Nanobody replacements against a DUF2442 domain-containing protein

The target was a DUF2442 domain-containing protein from Accumulibacter sp.

Target sequence: MDWEVLEARVLEHGRFHVKFADGLEGTVRFAPTAYRGVFAKLRDPEMFRQLYVNGYFVTWPGELDLAPDAMHHFIKESGEWLLQ

Starting nanobody, numbered sequentially rather than by an antibody scheme: QVQLQESGGGLVAAGGSLRLSCAASGNVSGIFIMGWYRQAPGKERELVASIISGGGTRYADSVKGRFTISRDNAKNTVYLAMASLKPEDTAVYYCAADRRLENIIIPGMYRRKDYWGQGTQVTVSS

Predicted structure:
């Protein structure tokens, strides 16, 4: 569907750019509060930089996924998905 | 917790067709991606086709136009319709499912668990 992720590129710690199959582009940003639970390890900039696209979605080693439909929705609405 | 049961494999002549099925049972809530992988002798397991809960599909280049993946969400079952089969399609075909774990703190941020079936042999004779 339209929210298939094609590319993701880290801009800085806690922030990355994404491009979807339908041509939509935008950013995802981690608020400090987002580094909780199994995602706490992403406070380390080296761990954060290891993101990649696994077929349809953005993921990090350890099977830590971001839902691509939610990502597409917020980026379409406002250009950015702020995780908090 | 999730069991995947494949069926539909077998021996078929080149140019023939087969339809694989994979039924998911157990704790099936949260399954986001289902798909088929294959492994030929001496080769690495490769993606054949996958389908997400919203209906989006992906195919390996080698099967585009010949294979079709579909999904019956009510039955938690995925199908692979294989047409124009070639000897190089010979492999063990594995069903796979990626489940999003319930223990998530922020909506849209998930950890996943992958599940695999036991595999079904497809053999295409020349």
């Amino acid at each position: 569907m339209d929210w298939e992720v094609l590319e993701a590129r880290v801009l800085e710690h806690g922030r990355f750019h994404v491009k979807f199959a339908d041509g939509l582009e935008g950013t995802v940003r981690f608020a400090p509060t987002a580094y909780r639970g199994v995602f706490a390890k992403l406070r380390d900039p080296e761990m954060f930089r290891q993101l990649y696209v696994n077929g349809y979605f953005v993921t990090w080693p350890g099977e830590l996924d971001l839902a691509p439909d939610a990502m597409h929705h917020f980026i379409k609405e406002s250009g950015e998905w702020l995780l908090q | 917790q999730v069991q995947l049961q494949e069926s539909g494999g077998g021996l078929v002549a080149a140019g023939g067709s087969l339809r694989l099925s994979c039924a998911a049972s157990g704790n099936v809530s949260g399954i986001f991606i289902m798909g088929w992988y294959r492994q030929a002798p001496g080769k690495e397991r490769e993606l054949v086709a996958s389908i997400i809960s919203g209906g989006g599909t992906r195919y390996a280049d080698s099967v585009k136009g010949r294979f079709t993946i579909s999904r019956d969400n009510a039955k938690n079952t995925v199908y692979l319709a294989m047409a124009s089969l070639k000897p190089e399609d010979t492999a063990v075909y594995y069903c796979a499912a990626d489940r999003r774990l319930e223990n998530i703190i922020i909506p849209g941020m998930y950890r996943r668990k992958d599940y695999w079936g036991q595999g079904t042999q497809v053999t295409v004779s020349s």

Every structure and binding outcome here was computed, and none was measured.

1. Carrying F32Y+Y110F, the binder was predicted to bind worse than the reference, which at this point was the starting design. Phe32 in CDR1 had rested against target Trp3, while Tyr110 in CDR3 had touched target Ala67 and made a backbone hydrogen bond with Asp65. The replacements only added one hydroxyl and removed another, yet the mutant could not be placed reliably on the target. The contacts did not explain why.

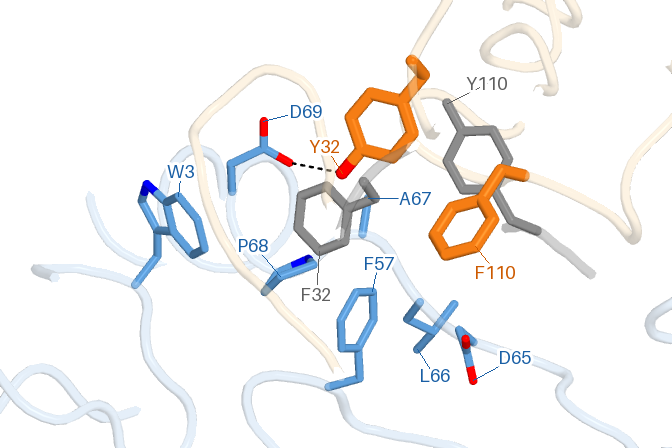
Y110F+F32Y near target Trp3, Asp65 and Ala67, with old side chains in gray, new ones in orange and target residues in blue. Throughout, dashed lines are the polar contacts of just the one model drawn; the text goes by what most predictions agree on, which may be fewer bonds.

2. The binder with R112S was a far weaker predicted hit than the reference. Arg112 in CDR3 had formed a salt bridge with target Asp65, hydrogen-bonded to Thr59, paired its backbone with Glu63 and lain against Phe57. No dependable complex emerged with serine. It has neither the reach nor the charge of arginine, which probably cost the binder an anchor on this acidic strand.

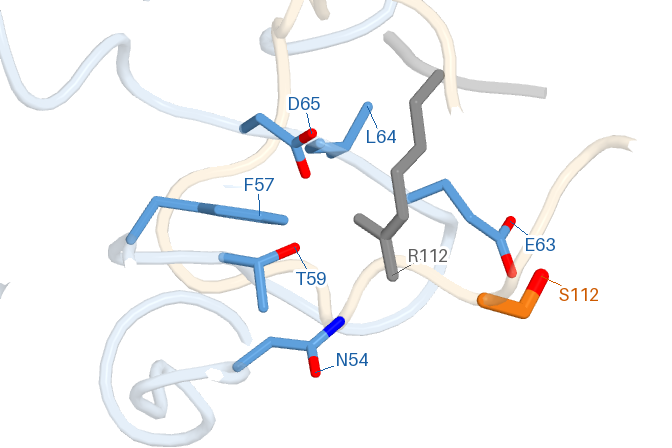
R112S, overlaid on the earlier design's pose, with target Phe57, Thr59, Glu63 and Asp65.

3. The M109V+Y110K variant was predicted to bind the target far worse, and its position was uncertain. Met109 in CDR3 had sat in a hydrophobic pocket formed by target Phe30, Phe39, Leu66 and Leu83. Short, branched valine might have underfilled that pocket, but the binder also traded the Tyr110 ring beside target Ala67 for a charged chain, so neither replacement could be blamed alone.

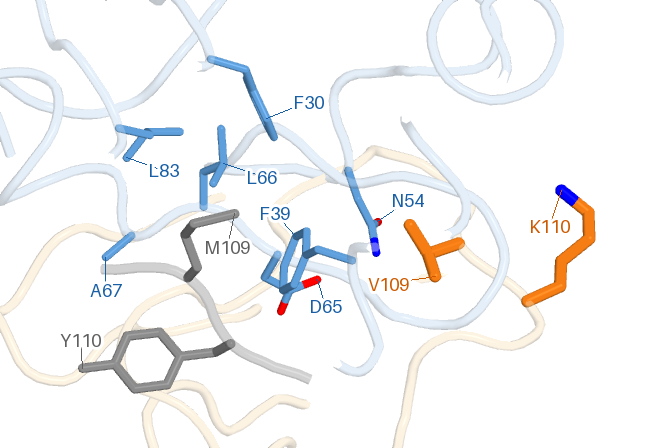
M109V+Y110K, superposed on the earlier pose, with target Phe30, Phe39, Leu66, Ala67 and Leu83.

4. Under I105Y, the modelled interface became neither stronger nor weaker. Ile105 in CDR3 had leaned on Arg36 in a target loop. Tyrosine kept that contact, added a backbone hydrogen bond to the same residue and reached target Gly37, while binder Ile106 picked up target Leu83. The extra contacts brought no evident gain, suggesting a tolerant position, and the starting design remained the reference.

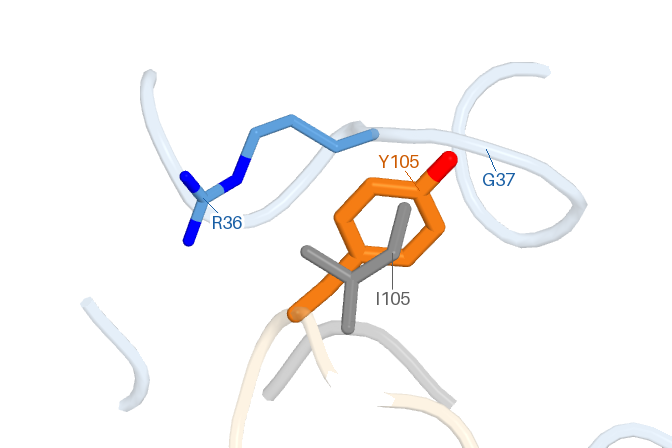
I105Y beside target Arg36 and Gly37.

5. In this model, R58F+I106Y appeared to leave the binder far worse at binding the target. Arg58 in CDR2 had hydrogen-bonded to the backbone of target Gly55 and lain along Tyr56, and Ile106 in CDR3 had touched target Ala34 and Gln84. The mutant had no trustworthy placement, so it was unclear whether either new ring, or only the pair, was responsible.

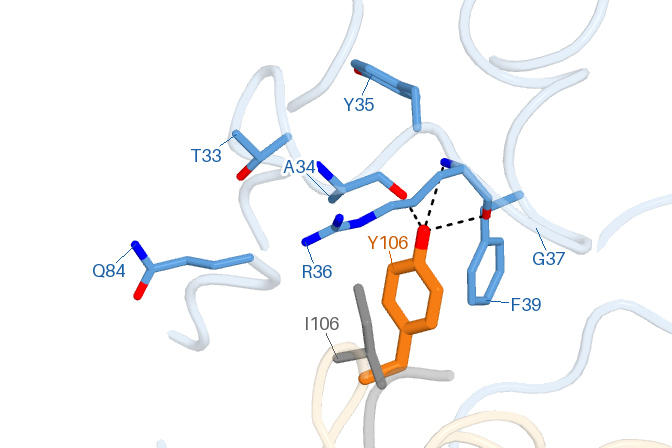
I106Y among target Ala34, Arg36, Phe39 and Gln84.

6. The complex formed by the target and the binder bearing I33A+R111P was predicted to be looser than with the reference, and its geometry was unresolved. Ile33 in CDR1 had contacted target Tyr56 and Phe57. Arg111 in CDR3 had lain against target Val38 and Leu64 and hydrogen-bonded to the Gly62 backbone. Proline cannot donate that bond and might have distorted the neighbouring backbone pairing, though it was not tested alone.

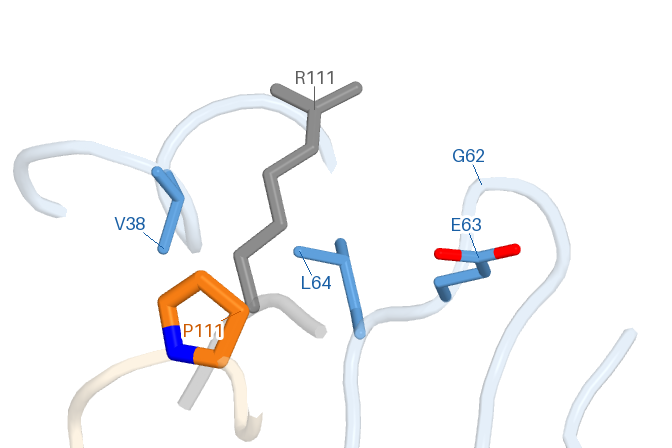
R111P with target Val38, Gly62, Glu63 and Leu64.

7. Carrying Y110G+R112P, the binder was expected to bind worse than the reference, and no convincing complex was found. Binder Tyr110 and Arg112 had paired their backbones with target Asp65 and Glu63, much like a short beta strand. Glycine loosens such a strand, while proline lacks both a backbone NH and the charge for the Asp65 salt bridge. Either could have contributed.

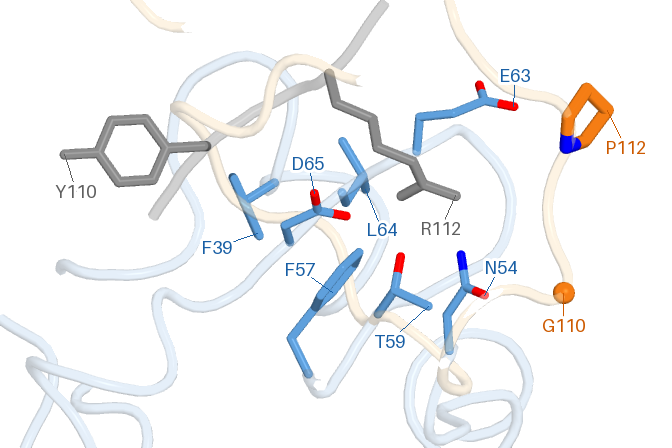
R112P+Y110G, placed on the earlier pose, with target Phe57, Glu63, Leu64 and Asp65.

8. The binder with R111Q was a stronger predicted hit and became the new reference. Like arginine, Gln111 lay against target Val38 and Leu64 and hydrogen-bonded to the Gly62 backbone. With the same partners before and after, the contacts did not account for the gain. Possibly a shorter, neutral donor did the same job without holding a charge beside hydrophobic side chains.

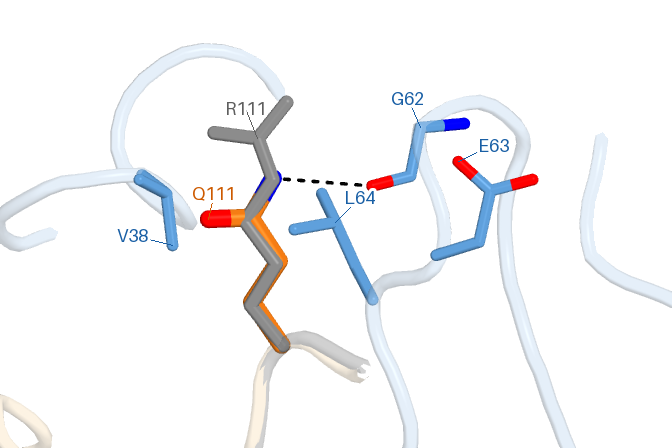
R111Q next to target Val38, Gly62 and Leu64.

9. The D98R+I105D+I106V+Q111D variant was predicted to bind the target far worse, with no reliable placement. Among these CDR3 residues, Asp98 had made no lasting target contact, Ile105 had touched target Arg36, and Ile106 had touched target Ala34, Arg36 and Gln84. Aspartate at binder position 111 could not have donated a side-chain hydrogen bond to target Gly62 and would have sat near acidic Glu63. That was only one candidate cause among several.

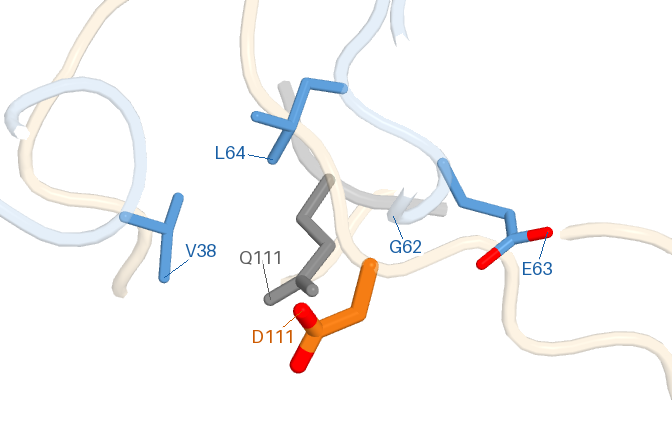
Q111D, overlaid on the earlier pose, with target Val38, Gly62, Glu63 and Leu64.

10. Under R58Y+I106K, the modelled interface became far weaker. Binder Arg58 had held the target's Gly55 and Tyr56 loop, and Ile106 had rested on target Ala34, Arg36 and Gln84. The pair moved a positive charge from CDR2 to CDR3, but the prediction was too uncertain to show what either new side chain did. The result spoke only to this combination in this background.

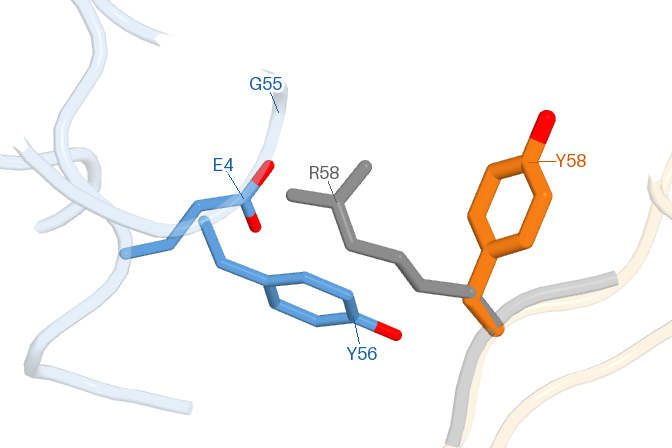
R58Y, superposed on the earlier pose, with target Glu4, Gly55 and Tyr56.

11. In this model, G108D appeared to leave the binder far worse at binding the target. Gly108 in CDR3 had made a backbone hydrogen bond with target Ala67, just before Met109 entered its pocket. The aspartate mutant could not be positioned with confidence. Glycine allows a close approach and unusual backbone angles, and a charged side chain probably interfered with one or both.

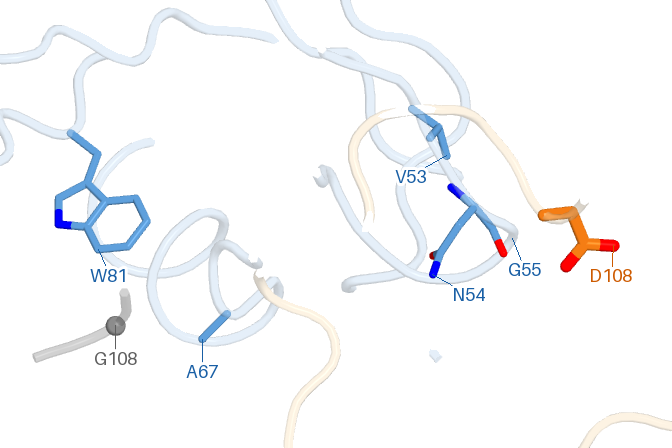
G108D, placed on the earlier pose, with target Asn54, Ala67 and Trp81.

12. The complex formed by the target and the binder bearing F32L was predicted to be looser than with the reference. There, binder Phe32 had rested against target Phe57, whereas Leu32 kept no consistent contact with the target. Leucine is also hydrophobic, so the loss suggested that the reach or flat face of the ring mattered in this background.

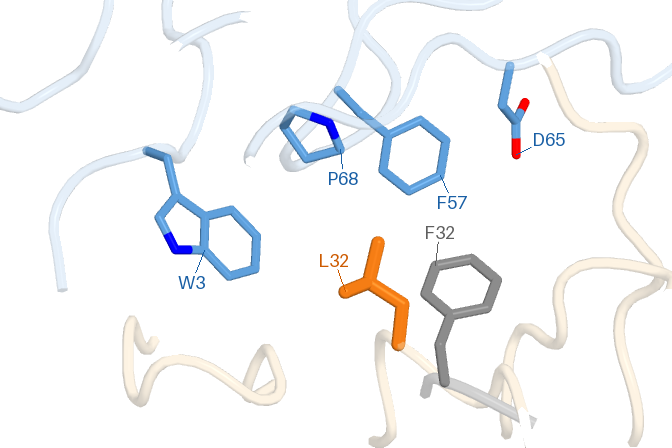
F32L near target Trp3, Phe57 and Pro68.

13. Carrying I52L+I106T+M109F+Y110V, the binder was predicted to bind far worse than the reference. Ile52 in CDR2 had contacted target Met1, Trp3 and Tyr56. The other replacements altered the CDR3 residues facing target Gln84, the hydrophobic pocket and Ala67. A rigid phenylalanine might have fitted the pocket less well than methionine, but with no credible complex and so many changes, the cause stayed open.

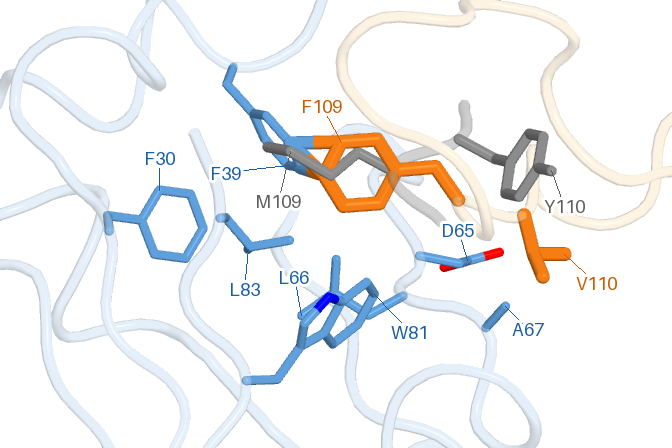
M109F+Y110V with target Phe30, Phe39, Leu66, Ala67 and Leu83.

14. The binder with R58Y+R112Y was a far weaker predicted hit, and its placement was doubtful. Binder Arg58 had hydrogen-bonded to target Gly55, and Arg112 had made the salt bridge with target Asp65. Tyrosine could supply bulk at position 112 but no positive charge. That fitted the loss seen with R112S, although the CDR2 replacement was not separated out.

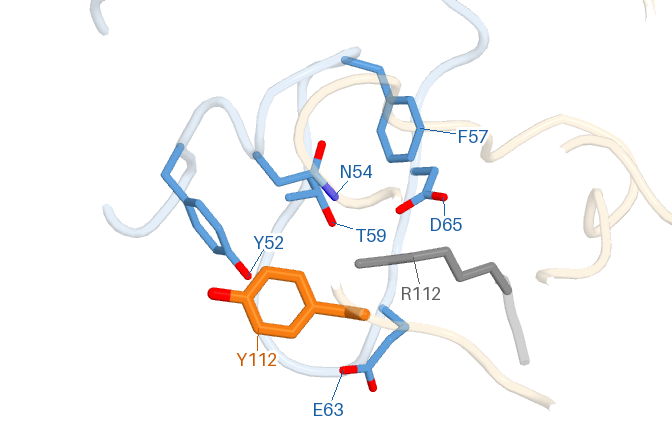
R112Y, overlaid on the earlier pose, with target Phe57, Thr59, Glu63 and Asp65.

15. The M109I variant was predicted to bind the target far worse and gave no dependable complex. This isolated the binder residue that had filled the pocket of target Phe30, Phe39, Leu66 and Leu83. Isoleucine is hydrophobic and about the size of methionine, but it branches next to the backbone. The pocket therefore seemed to need a long, flexible, unbranched chain.

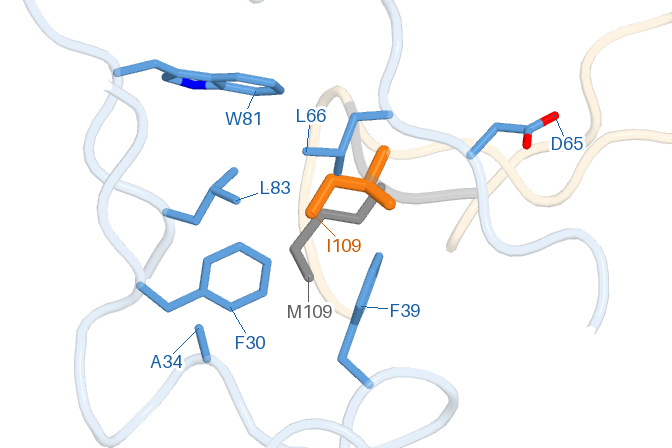
M109I among target Phe30, Phe39, Leu66 and Leu83.

16. Under V28I+R99A+I106V+Q111R, the modelled interface became far weaker and lost any clear arrangement. Binder Val28 in CDR1 and Arg99 in CDR3 had made no persistent target contacts. Valine shortened the side chain facing target Ala34, Arg36 and Gln84, and Q111R undid the earlier gain. The starting design had tolerated Arg111, so the reversion alone probably did not explain so large a drop.

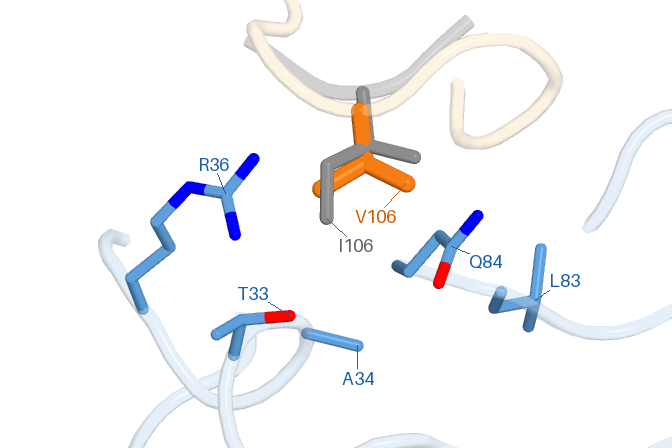
I106V with target Ala34, Arg36 and Gln84.

17. In this model, R58F+M109W appeared to leave the binder far worse at binding the target. Phenylalanine could not reproduce the hydrogen bond from binder Arg58 to target Gly55, and tryptophan was plausibly too bulky for the pocket that had held Met109. No reliable structure was available to separate the effects, but the result matched the other replacements of that methionine.

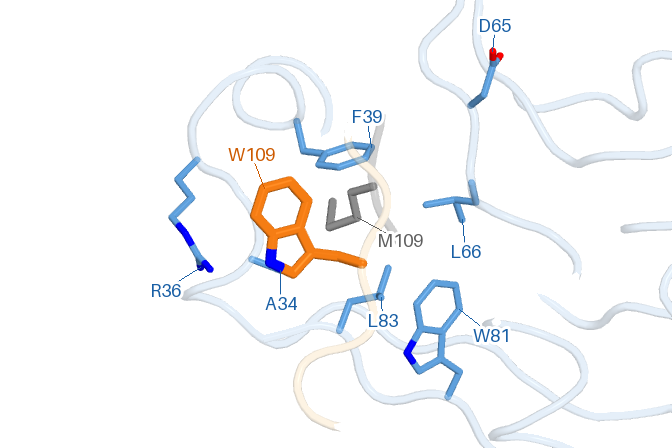
W109 from the M109W replacement, with target Phe39, Leu66, Trp81 and Leu83.

18. The complex formed by the target and the binder bearing I52Q+I105E was predicted to be tighter, and this mutant became the reference, with Gln111 retained. Binder Ile52 had touched target Met1, Trp3 and Tyr56, whereas Gln52 kept only Met1. Glu105 merely grazed target Arg36, on which isoleucine had rested. The sparser contacts did not explain the gain. Polar side chains might have suited these sites, or glutamate might have been drawn to the arginine, but neither replacement was tested alone.

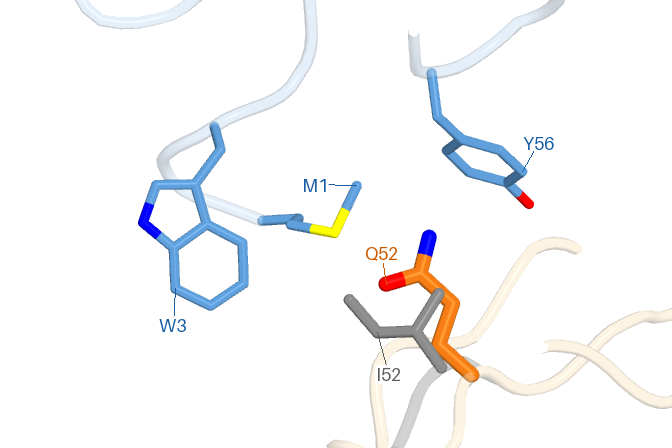
I52Q beside target Met1, Trp3 and Tyr56.

19. Carrying I33A+R58Y+I104D+I106K, the binder was predicted to bind better than the reference, and all four replacements were kept. Binder Tyr58 lay against target Glu4, Gly55 and Tyr56, giving up arginine's salt bridge with Glu4 and hydrogen bond to Gly55. Lys106 left target Ala34 and Arg36, kept Gln84 and hydrogen-bonded to the Leu82 backbone. Ala33 only brushed target Tyr56, and Asp104 in CDR3 lost isoleucine's contacts with target Val38 and Phe39. Elsewhere, binder Phe32 left target Phe57, but framework Leu47 reached target Tyr56, and Gln52 gained target Trp3 and a hydrogen bond to Tyr56. Since R58Y+I106K had fared badly in mutant 10, the benefit seemed to depend on the surrounding replacements.

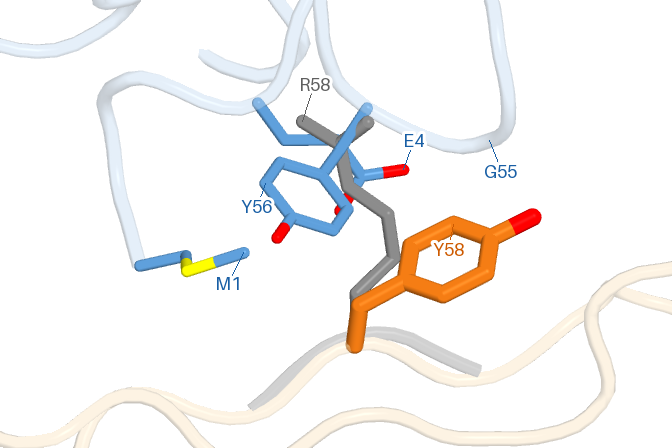
R58Y, with the old binder overlaid on the new pose, beside target Glu4, Gly55 and Tyr56.

Mutant 19 was the best design overall, with a confidently modelled interface and far better predicted binding than the start. It carried I33A+I52Q+R58Y+I104D+I105E+I106K+R111Q.

Final sequence: QVQLQESGGGLVAAGGSLRLSCAASGNVSGIFAMGWYRQAPGKERELVASIQSGGGTYYADSVKGRFTISRDNAKNTVYLAMASLKPEDTAVYYCAADRRLENDEKPGMYQRKDYWGQGTQVTVSS

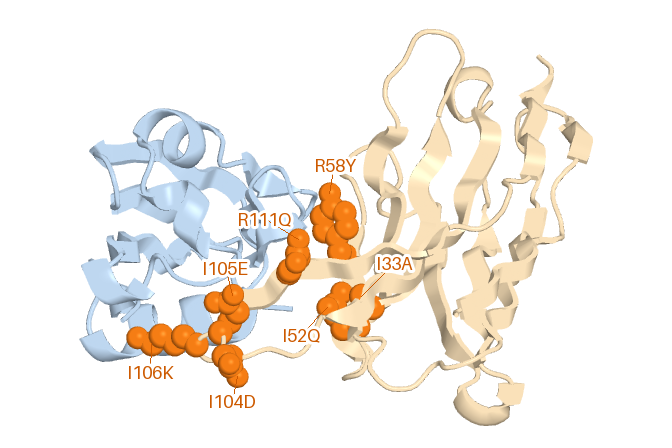
The whole final complex, with the target in pale blue, the binder in pale orange and side chains differing from the start as orange spheres.

The predictions favored a CDR3 that paired its backbone with target Glu63, Asp65 and Ala67 through binder positions 112, 110 and 108. Along that stretch they favored glycine at 108, methionine at 109 for the hydrophobic pocket, and arginine at 112 for target Asp65. Neutral glutamine did better than arginine at 111. Tyrosine stayed at 110, although it was never replaced alone.

Around that core, the predictions accepted more polar residues. In the final model, binder Glu105 and Lys106 hydrogen-bonded to the backbones of target Val38 and Leu82. A second patch centred on target Tyr56, met by binder Leu47, Gln52 and Tyr58. The new residues in both regions were supported only in combination.

The clearest things to avoid, on these predictions, were aspartate at binder position 108, a branched residue at 109, loss of the arginine at 112 and, less severely, leucine at 32. Aromatics at 109 and proline at 111 or 112 also looked unfavorable, though they appeared only alongside other replacements.